# Reshaping a nanobody against a Serratia lipoprotein

An aspartate sits on a helix of our target, its negative charge beside a greasy isoleucine. The target is a membrane lipoprotein lipid attachment site-containing protein from Serratia, possibly just one domain of it, and the binder is a nanobody.

Target sequence: MRKIILAIVATAIFSGCTTGQLENQKPIFSSHSNKSPEKYTKCLAPKWQDINSTASVIETENGFRITTQGLGALSMATIEPDGAGGSNVNVYAVSRGFNNLWERDAKGCL

Starting nanobody: QVQLQESGGGLVQPGGSLRLSCAASGTIFSMRAMGWYRQAPGKERELVASIYRSGATGYAESVEGRFTISRDNVKNTLYLQMNSLKPEDTAMYYCRDEILGSWGQGTQVTVSS

In silico complex, binder last:
């Protein structure tokens, strides 16, 4: 039983970050947009797909999520309603401070 | 993975030009997003130019109109043409594979009279 827990941790390290592990980190970008979550996501998703073709949109109960994948999650955006018709946007990436391309596109869609 | 090697840096006078090269090896030249970054002493690395999988390009405001990013898929080489260089362009310049997050070792550009 104790060995199974150790193996799960090793597998996660071997496979890279999950989207959950990435979401637990500090965002590299946080901002608000007057666009609805759907409109914001329609802007950002194609831009991120031009960086990495694995970029995909997942509808969630609370909005949208865009993820890109390599060995594990490379980047993720959460786009959630602000309660007034706009969106709260958070961007995460495995390389802290070096993923300006993900951030620049996110800024461009505000 | 990918191995990246920058070259072409050096000492130039203000107003001068340099062309940086980033030779790539491994499996990288099938329409990858790539970027040039720079780091001045005491500052964080910043994106100065990018080229997307589609071939679209983007530039930091501070270099737009002076710098041009391009690539040659036959030679597996990324380029940064830097014109009208200014002292504030002095930095270590790095190329990056934006899919894998790999970096080169960097090449120094120094602009001074």
């Amino acid at each position: 039983m104790r060995k199974i827990i150790l193996a799960i941790v090793a597998t996660a390290i071997f496979s890279g970050c999950t989207t959950g592990q990435l979401e637990n980190q500090k965002p590299i970008f946080s901002s608000h947009s007057n666009k609805s979550p759907e409109k914001y996501t329609k802007c950002l998703a194609p831009k991120w797909q031009d960086i990495n073709s694995t970029a995909s949109v997942i509808e969630t109960e609370n909005g949208f999520r865009i993820t890109t994948q390599g060995l594990g999650a490379l980047s993720m955006a959460t786009i959630e309603p602000d309660g007034a018709g706009g969106s709260n946007v958070n961007v995460y990436a495995v390389s802290r401070g070096f993923n300006n391309l993900w951030e620049r596109d996110a800024k461009g869609c505000l | 993975q990918v191995q990246l090697q920058e070259s072409g840096g050096g000492l130039v006078q203000p107003g001068g030009s340099l062309r940086l090269s980033c030779a790539a090896s491994g499996t990288i030249f099938s329409m990858r997003a790539m970027g040039w970054y720079r780091q001045a002493p005491g500052k964080e690395r910043e994106l100065v130019a990018s080229i997307y999988r589609s071939g679209a390009t983007g530039y930091a405001e501070s270099v737009e109109g002076r710098f041009t990013i391009s690539r040659d898929n036959v030679k597996n080489t990324l380029y940064l043409q830097m014109n009208s260089l200014k002292p504030e362009d002095t930095a270590m310049y790095y190329c990056r594979d934006e899919i894998l997050g790999s970096w080169g070792q960097g090449t120094q550009v120094t602009v001074s009279s």

Every structure and binding outcome here is a computer prediction, not a measurement. Residues are numbered sequentially along each chain, not by an antibody scheme.

At the start, the binder's CDR2 residues Y52, R53 and S54 gather around that aspartate, target D50. Binder A33 rests on target I51, while framework residues meet the target's F98 and L101.

## 1. Y52W, R53Y and I99T

Do these substitutions undermine the starting design? Yes, predicted binding falls. Binder Y52 hydrogen-bonds to target D105, R53 to the backbone of target Q49 and D50, and CDR3's I99 grazes target I51. The variant has no reliable pose, and blame cannot be divided.

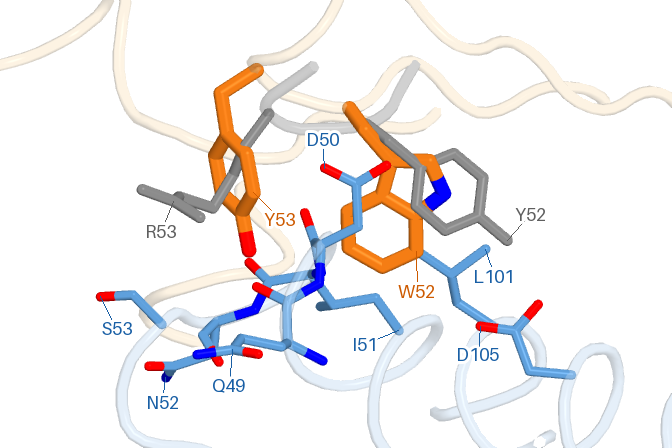
R53Y and Y52W overlaid on the earlier pose near target D50, I51 and D105, with old side chains gray, new ones orange and target residues blue. Throughout, dashed lines are the polar contacts of just the one model drawn; some don't hold up in repeat predictions, and the text doesn't count them.

## 2. Y59T

Should we worry about Y59T? No, it seems to leave predicted binding alone. Tyrosine and threonine both merely brush target R104 from CDR2, though binder L47 now leans on that arginine. The starting design stays.

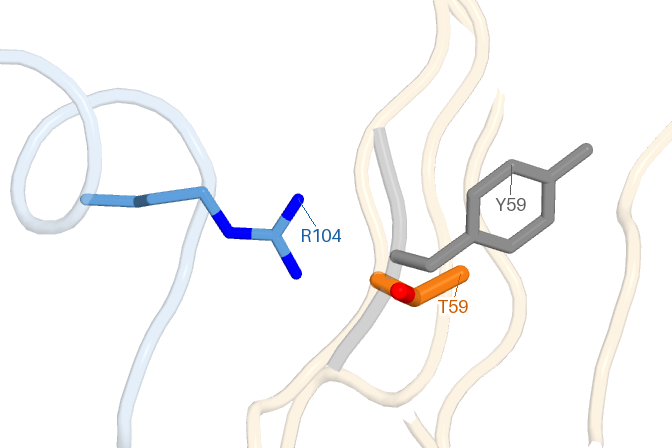
Y59T beside target R104.

## 3. A33L and I99V

Is this pair deleterious? Yes, it is predicted to be, and no convincing pose emerges. CDR1's A33 lies against target I51, where leucine may not fit, but the shortening of I99 could also contribute.

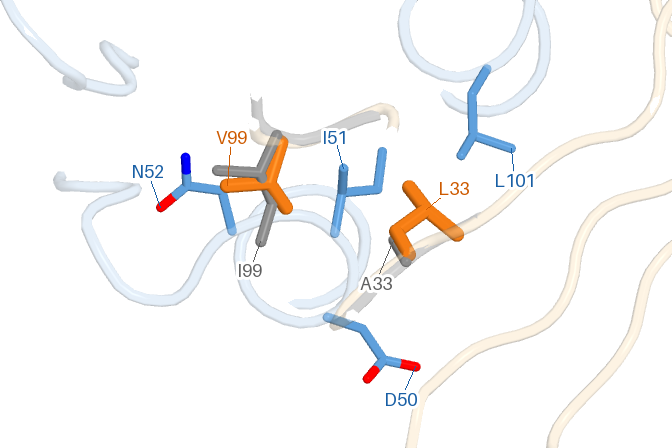
A33L and I99V overlaid on the earlier pose near target I51, N52 and L101.

## 4. R96H and I99V

Do these CDR3 substitutions undermine the running best? No, the prediction improves, and both carry forward. Histidine gives up the arginine's hydrogen bond to target S95, valine keeps isoleucine's light touch on target I51, N52 and L74, and binder L47 meets target R104. These contacts hardly explain the gain.

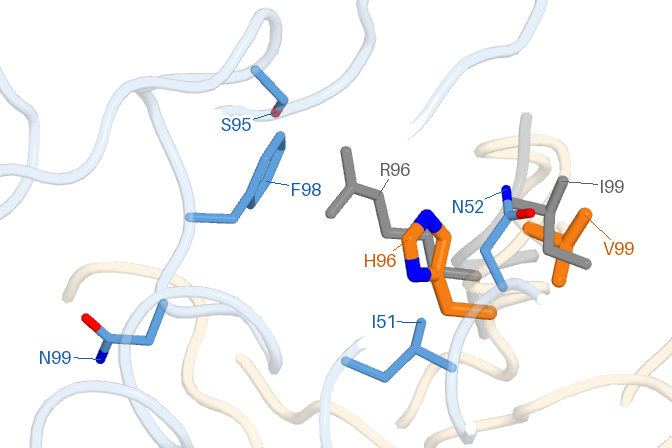
R96H and I99V near target I51, N52 and S95.

## 5. A33L and A56R

Should this pair worry us? Yes, predicted binding worsens sharply, leaving no trustworthy pose. CDR2's A56 only skims target D50, while A33 presses on target I51. A33L has now featured in two setbacks, which suggests crowding, though it is never tested alone.

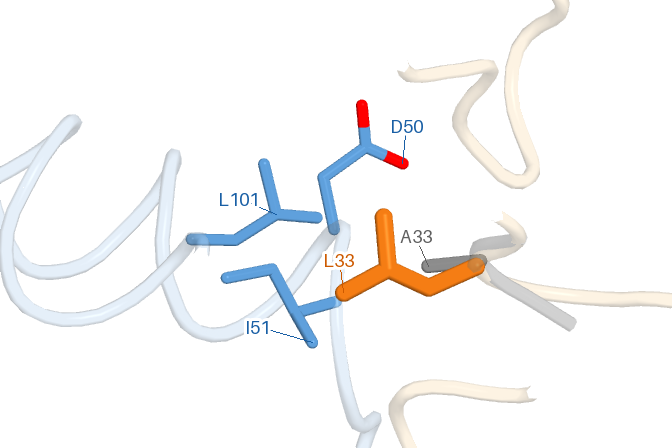
A33L overlaid on the earlier pose near target D50, I51 and L101.

## 6. S50R and Y52K

Are S50R and Y52K deleterious? Yes, severely so in the prediction, with no dependable pose. Binder S50 and Y52 both lie against target L101. Two long, charged side chains are probably poor company for that leucine, and the tyrosine's ring is lost too.

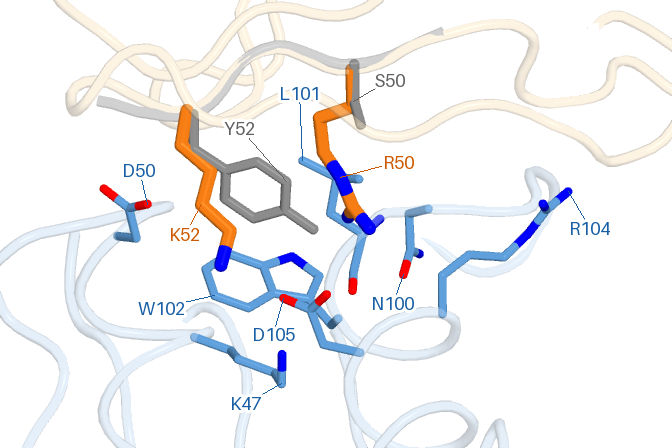
S50R and Y52K overlaid on the earlier pose near target D50, L101 and D105.

## 7. R53E

Does R53E undermine the running best? Yes, predicted binding drops steeply. The arginine hydrogen-bonds to target Q49's backbone and nestles against target D50, I51 and S53. Glutamate yields no credible pose, plausibly because it brings negative charge close to D50.

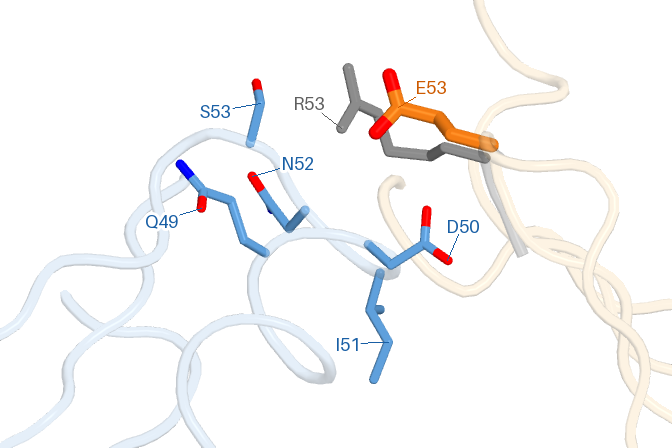
R53E overlaid on the earlier pose near target Q49, D50 and S53.

## 8. R53Y

Should we worry about tyrosine here instead? Yes, binding is predicted to worsen, though less than with glutamate. Again the pose is uncertain. A rigid ring may fit badly where the flexible arginine lies along target D50 and S53.

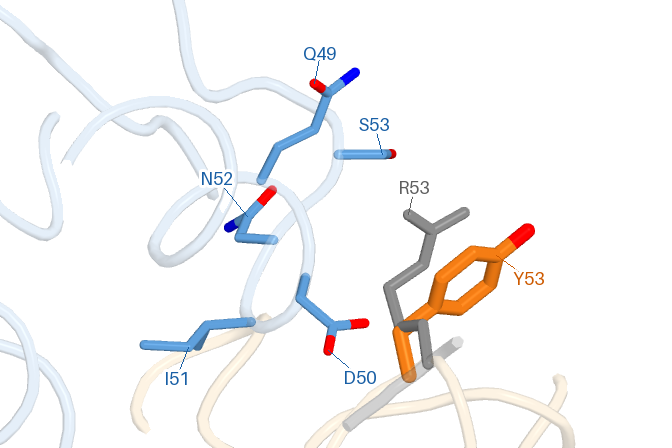
R53Y near target Q49, D50 and S53.

## 9. F29V and R32N

Are these CDR1 substitutions deleterious? No, they are predicted to be neutral. Neither position keeps a steady contact with the target, before or after, and the running best is unchanged.

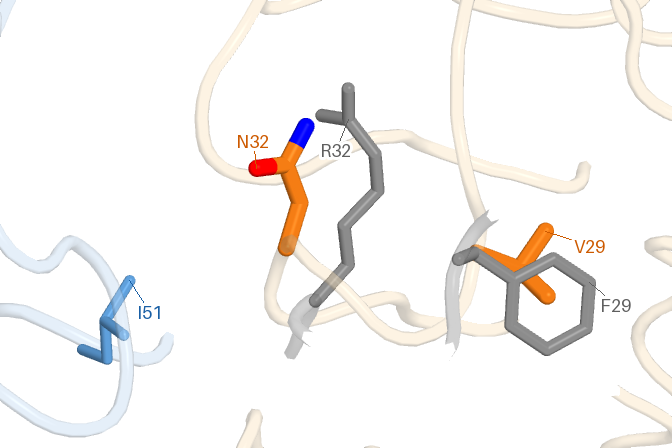
F29V and R32N, with target I51.

## 10. Y52G

Does Y52G undermine the running best? Yes, the predicted loss is large, and the pose becomes unreliable. Glycine removes both the ring covering target D50, I51 and L101 and the hydroxyl bonded to target D105. It may also loosen CDR2.

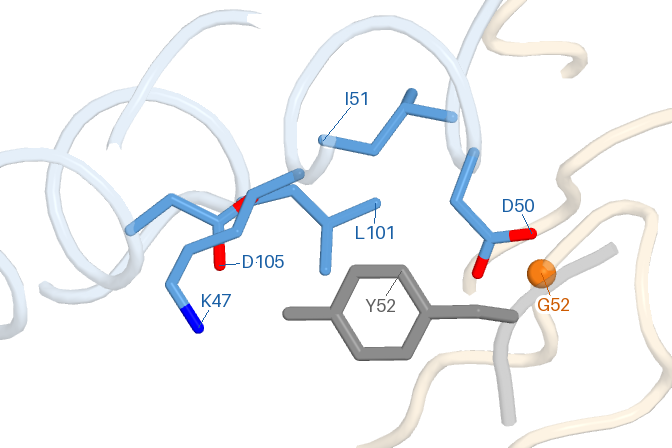
Y52G near target D50, I51, L101 and D105.

## 11. M31Q and L100Y

Should these two worry us? No, they are predicted to enhance binding, and both are kept. CDR1's position 31 stays out of steady contact, but CDR3's Y100 just reaches target G70 and L74, which leucine did not. That reach may help, although binder R45 leaves target F98 and neither substitution is isolated.

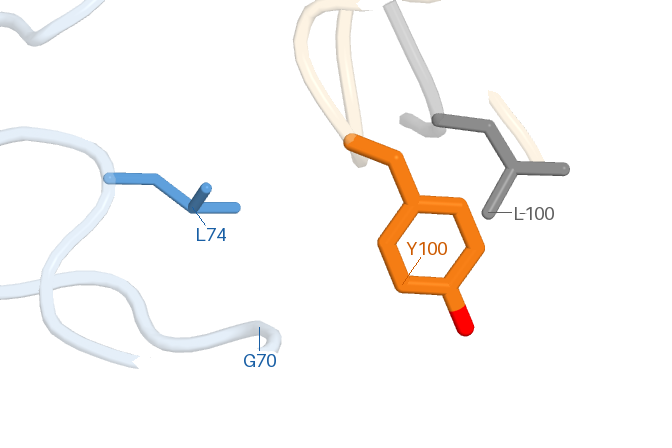
L100Y near target G70 and L74.

## 12. R32N, R53A and A56R

Is this trio deleterious? No, it is predicted to be advantageous, and becomes the running best. Binder N32 hydrogen-bonds to target N52, where the arginine just grazed target I51. A53 loses the bond to target Q49 but keeps its backbone bond with D50. R56 forms a salt bridge with D50, despite the like charge of target R104 nearby.

The pose shifts too. Binder Q31 and A33 pair backbones with target S53 and I51, binder Y37 moves from target N100 to F98, and binder L47 and S50 lose contacts. The gain may owe much to this new fit, but belongs to all three substitutions together.

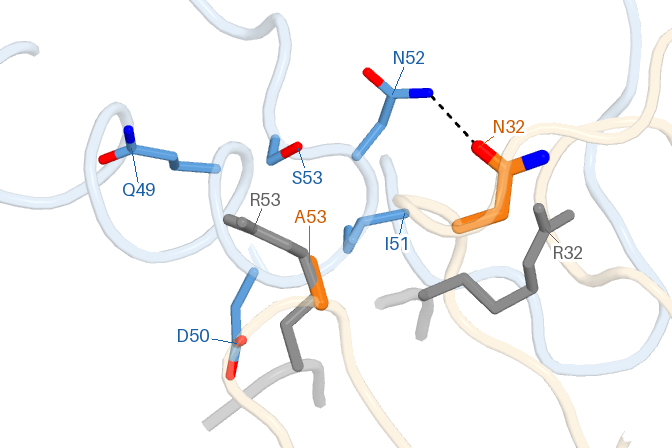
R32N and R53A near target D50, I51, N52 and S53.

## 13. N32Y, A53S and Y100F

Do these undermine the running best? Yes, predicted binding falls a long way as the pose shifts. Binder Y32 loses the bond to target N52, and F100 rests on target L71 instead of L74. Binder S53 adds a hydrogen bond to target D50's backbone, but binder E98 loses one to target N99. No single culprit can be named.

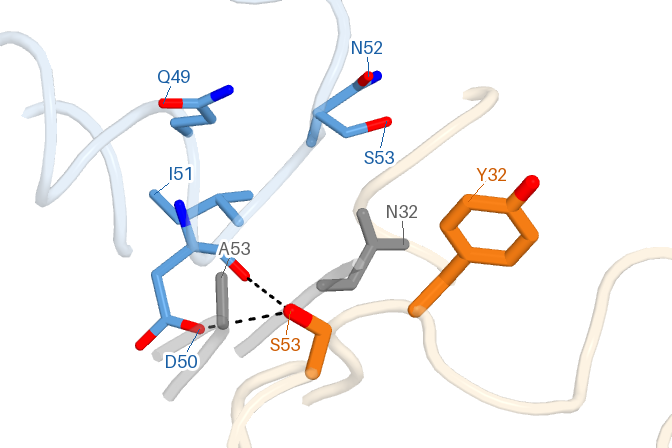
N32Y and A53S near target D50, N52 and S53.

## 14. N32T and E98D

Should these conservative swaps worry us? Yes, binding is predicted to weaken. CDR3's D98 keeps glutamate's contacts with target N99 and L101 and adds a bond to target F98's backbone. T32, however, only brushes target N52, and binder A53 slips off target S53. Losing the asparagine's hydrogen bond is one plausible cause.

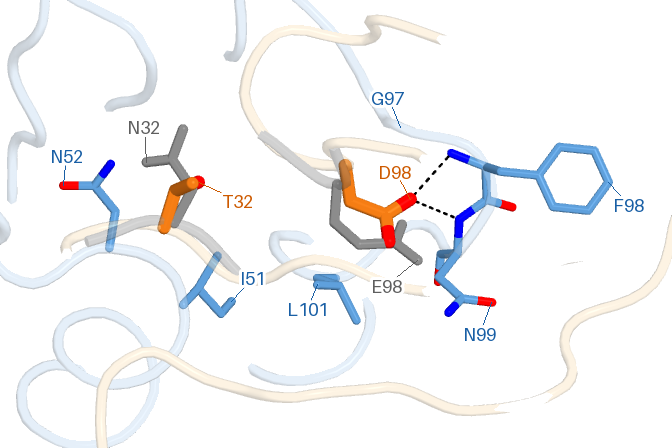
N32T and E98D near target N52, F98, N99 and L101.

## 15. F29P and R56K

Is this pair deleterious? Yes, according to the prediction. Lysine keeps the salt bridge to target D50, and position 29 still makes no steady contact. Binder H96 lets go of target F98, while new bonds form to target N99 and W102. Proline may distort CDR1, but the contacts do not settle it.

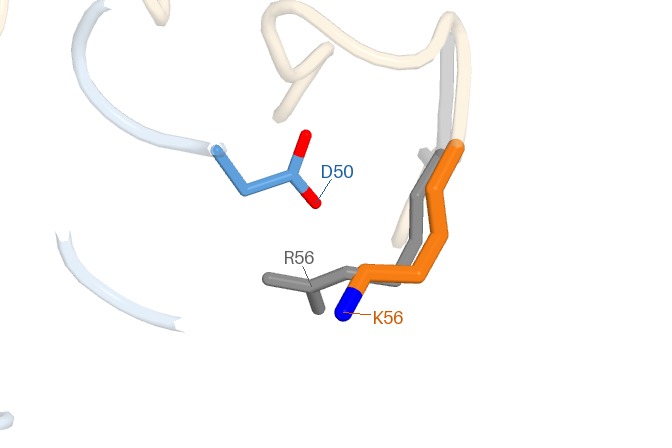
R56K beside target D50.

## 16. N32L and S54F

Do these undermine the running best? Yes, predicted binding suffers badly, with no reliable pose. Binder N32 hydrogen-bonds to target N52, and S54 to target D50. Neither greasy replacement can make such a bond with its side chain, which probably matters on this polar patch.

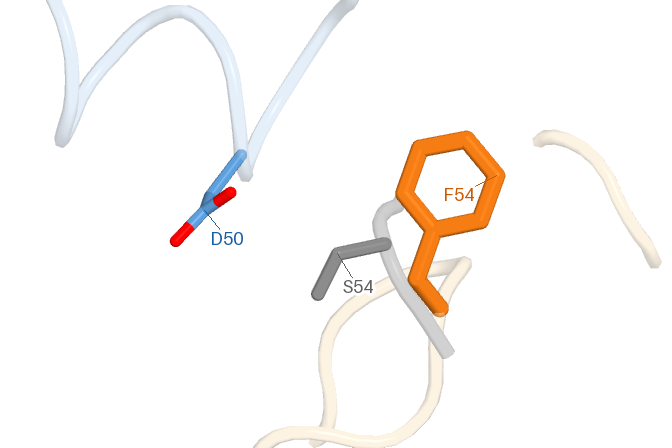
S54F beside target D50.

## 17. F29V

Should F29V alone worry us? No, it is predicted to enhance binding, and it carries forward. Neither residue steadily touches the target, though binder E98 gains a bond to target F98's backbone. The effect is presumably indirect and depends on context, since the same swap was neutral alongside R32N in step 9.

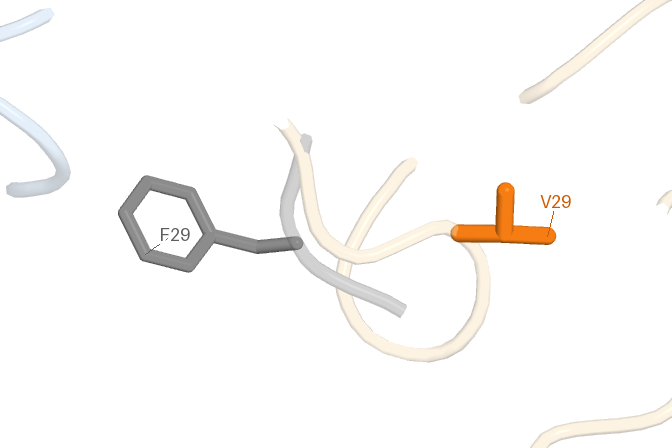
F29V, with the old binder overlaid on the new pose and no target residue close enough to draw.

## 18. A53G

Is A53G deleterious? Yes, strongly so in the prediction. Glycine keeps the backbone bond with target D50 but loses alanine's snug contact with target D50 and S53. That methyl group probably fills a small space and steadies the loop.

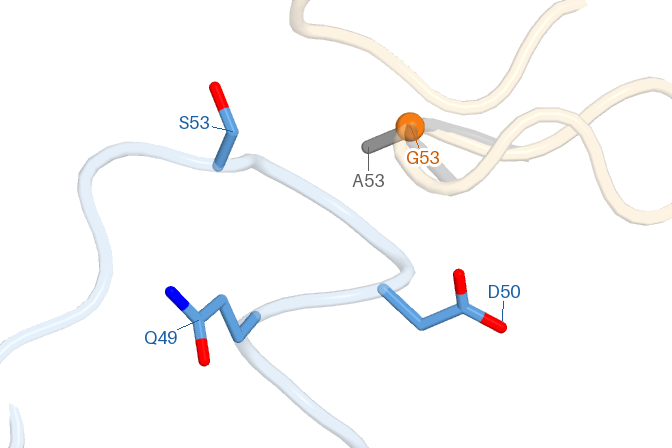
A53G near target Q49, D50 and S53.

## What this target wants

The overall best comes from step 17 and carries F29V, M31Q, R32N, R53A, A56R, R96H, I99V and L100Y. It is predicted to bind far better than the start, with a confidently modelled interface.

Final nanobody: QVQLQESGGGLVQPGGSLRLSCAASGTIVSQNAMGWYRQAPGKERELVASIYASGRTGYAESVEGRFTISRDNVKNTLYLQMNSLKPEDTAMYYCHDEVYGSWGQGTQVTVSS

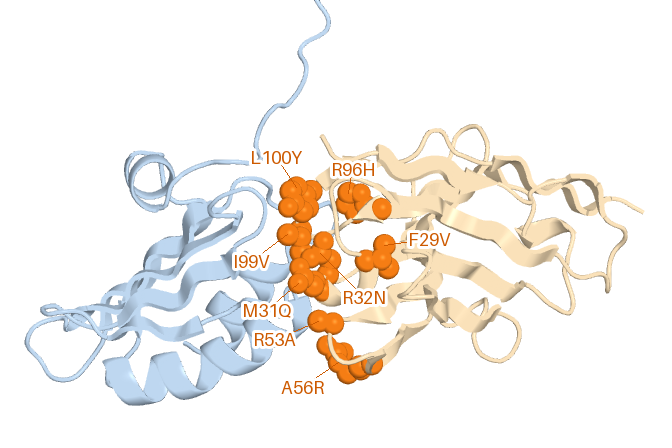
The final complex, with the target pale blue, the binder pale orange and side chains that differ from the start as orange spheres.

The predictions favor a close fit along target D50 to S53, with backbone bonds from binder positions 31, 33 and 53. Around D50, they favor the binder's aromatic Y52, small A53, hydrogen-bonding S54 and positive R56. Asparagine at 32 suits target N52, and alanine at 33 suits target I51.

The rest of the modelled grip is largely hydrophobic. Binder Y37, H96 and W103 surround target F98, V99 and Y100 cover target L74, and E98 lies on target L101 while bonding to the neighboring backbone. Off the interface, valine is preferred to phenylalanine at binder position 29.

The predictions argue against glycine at binder position 52, and glycine, glutamate or tyrosine at 53. Less certainly, because these changes came with others, they discourage bulk at 33, long charged side chains at 50 and 52, and giving up the hydrogen bonds at 32 and 54.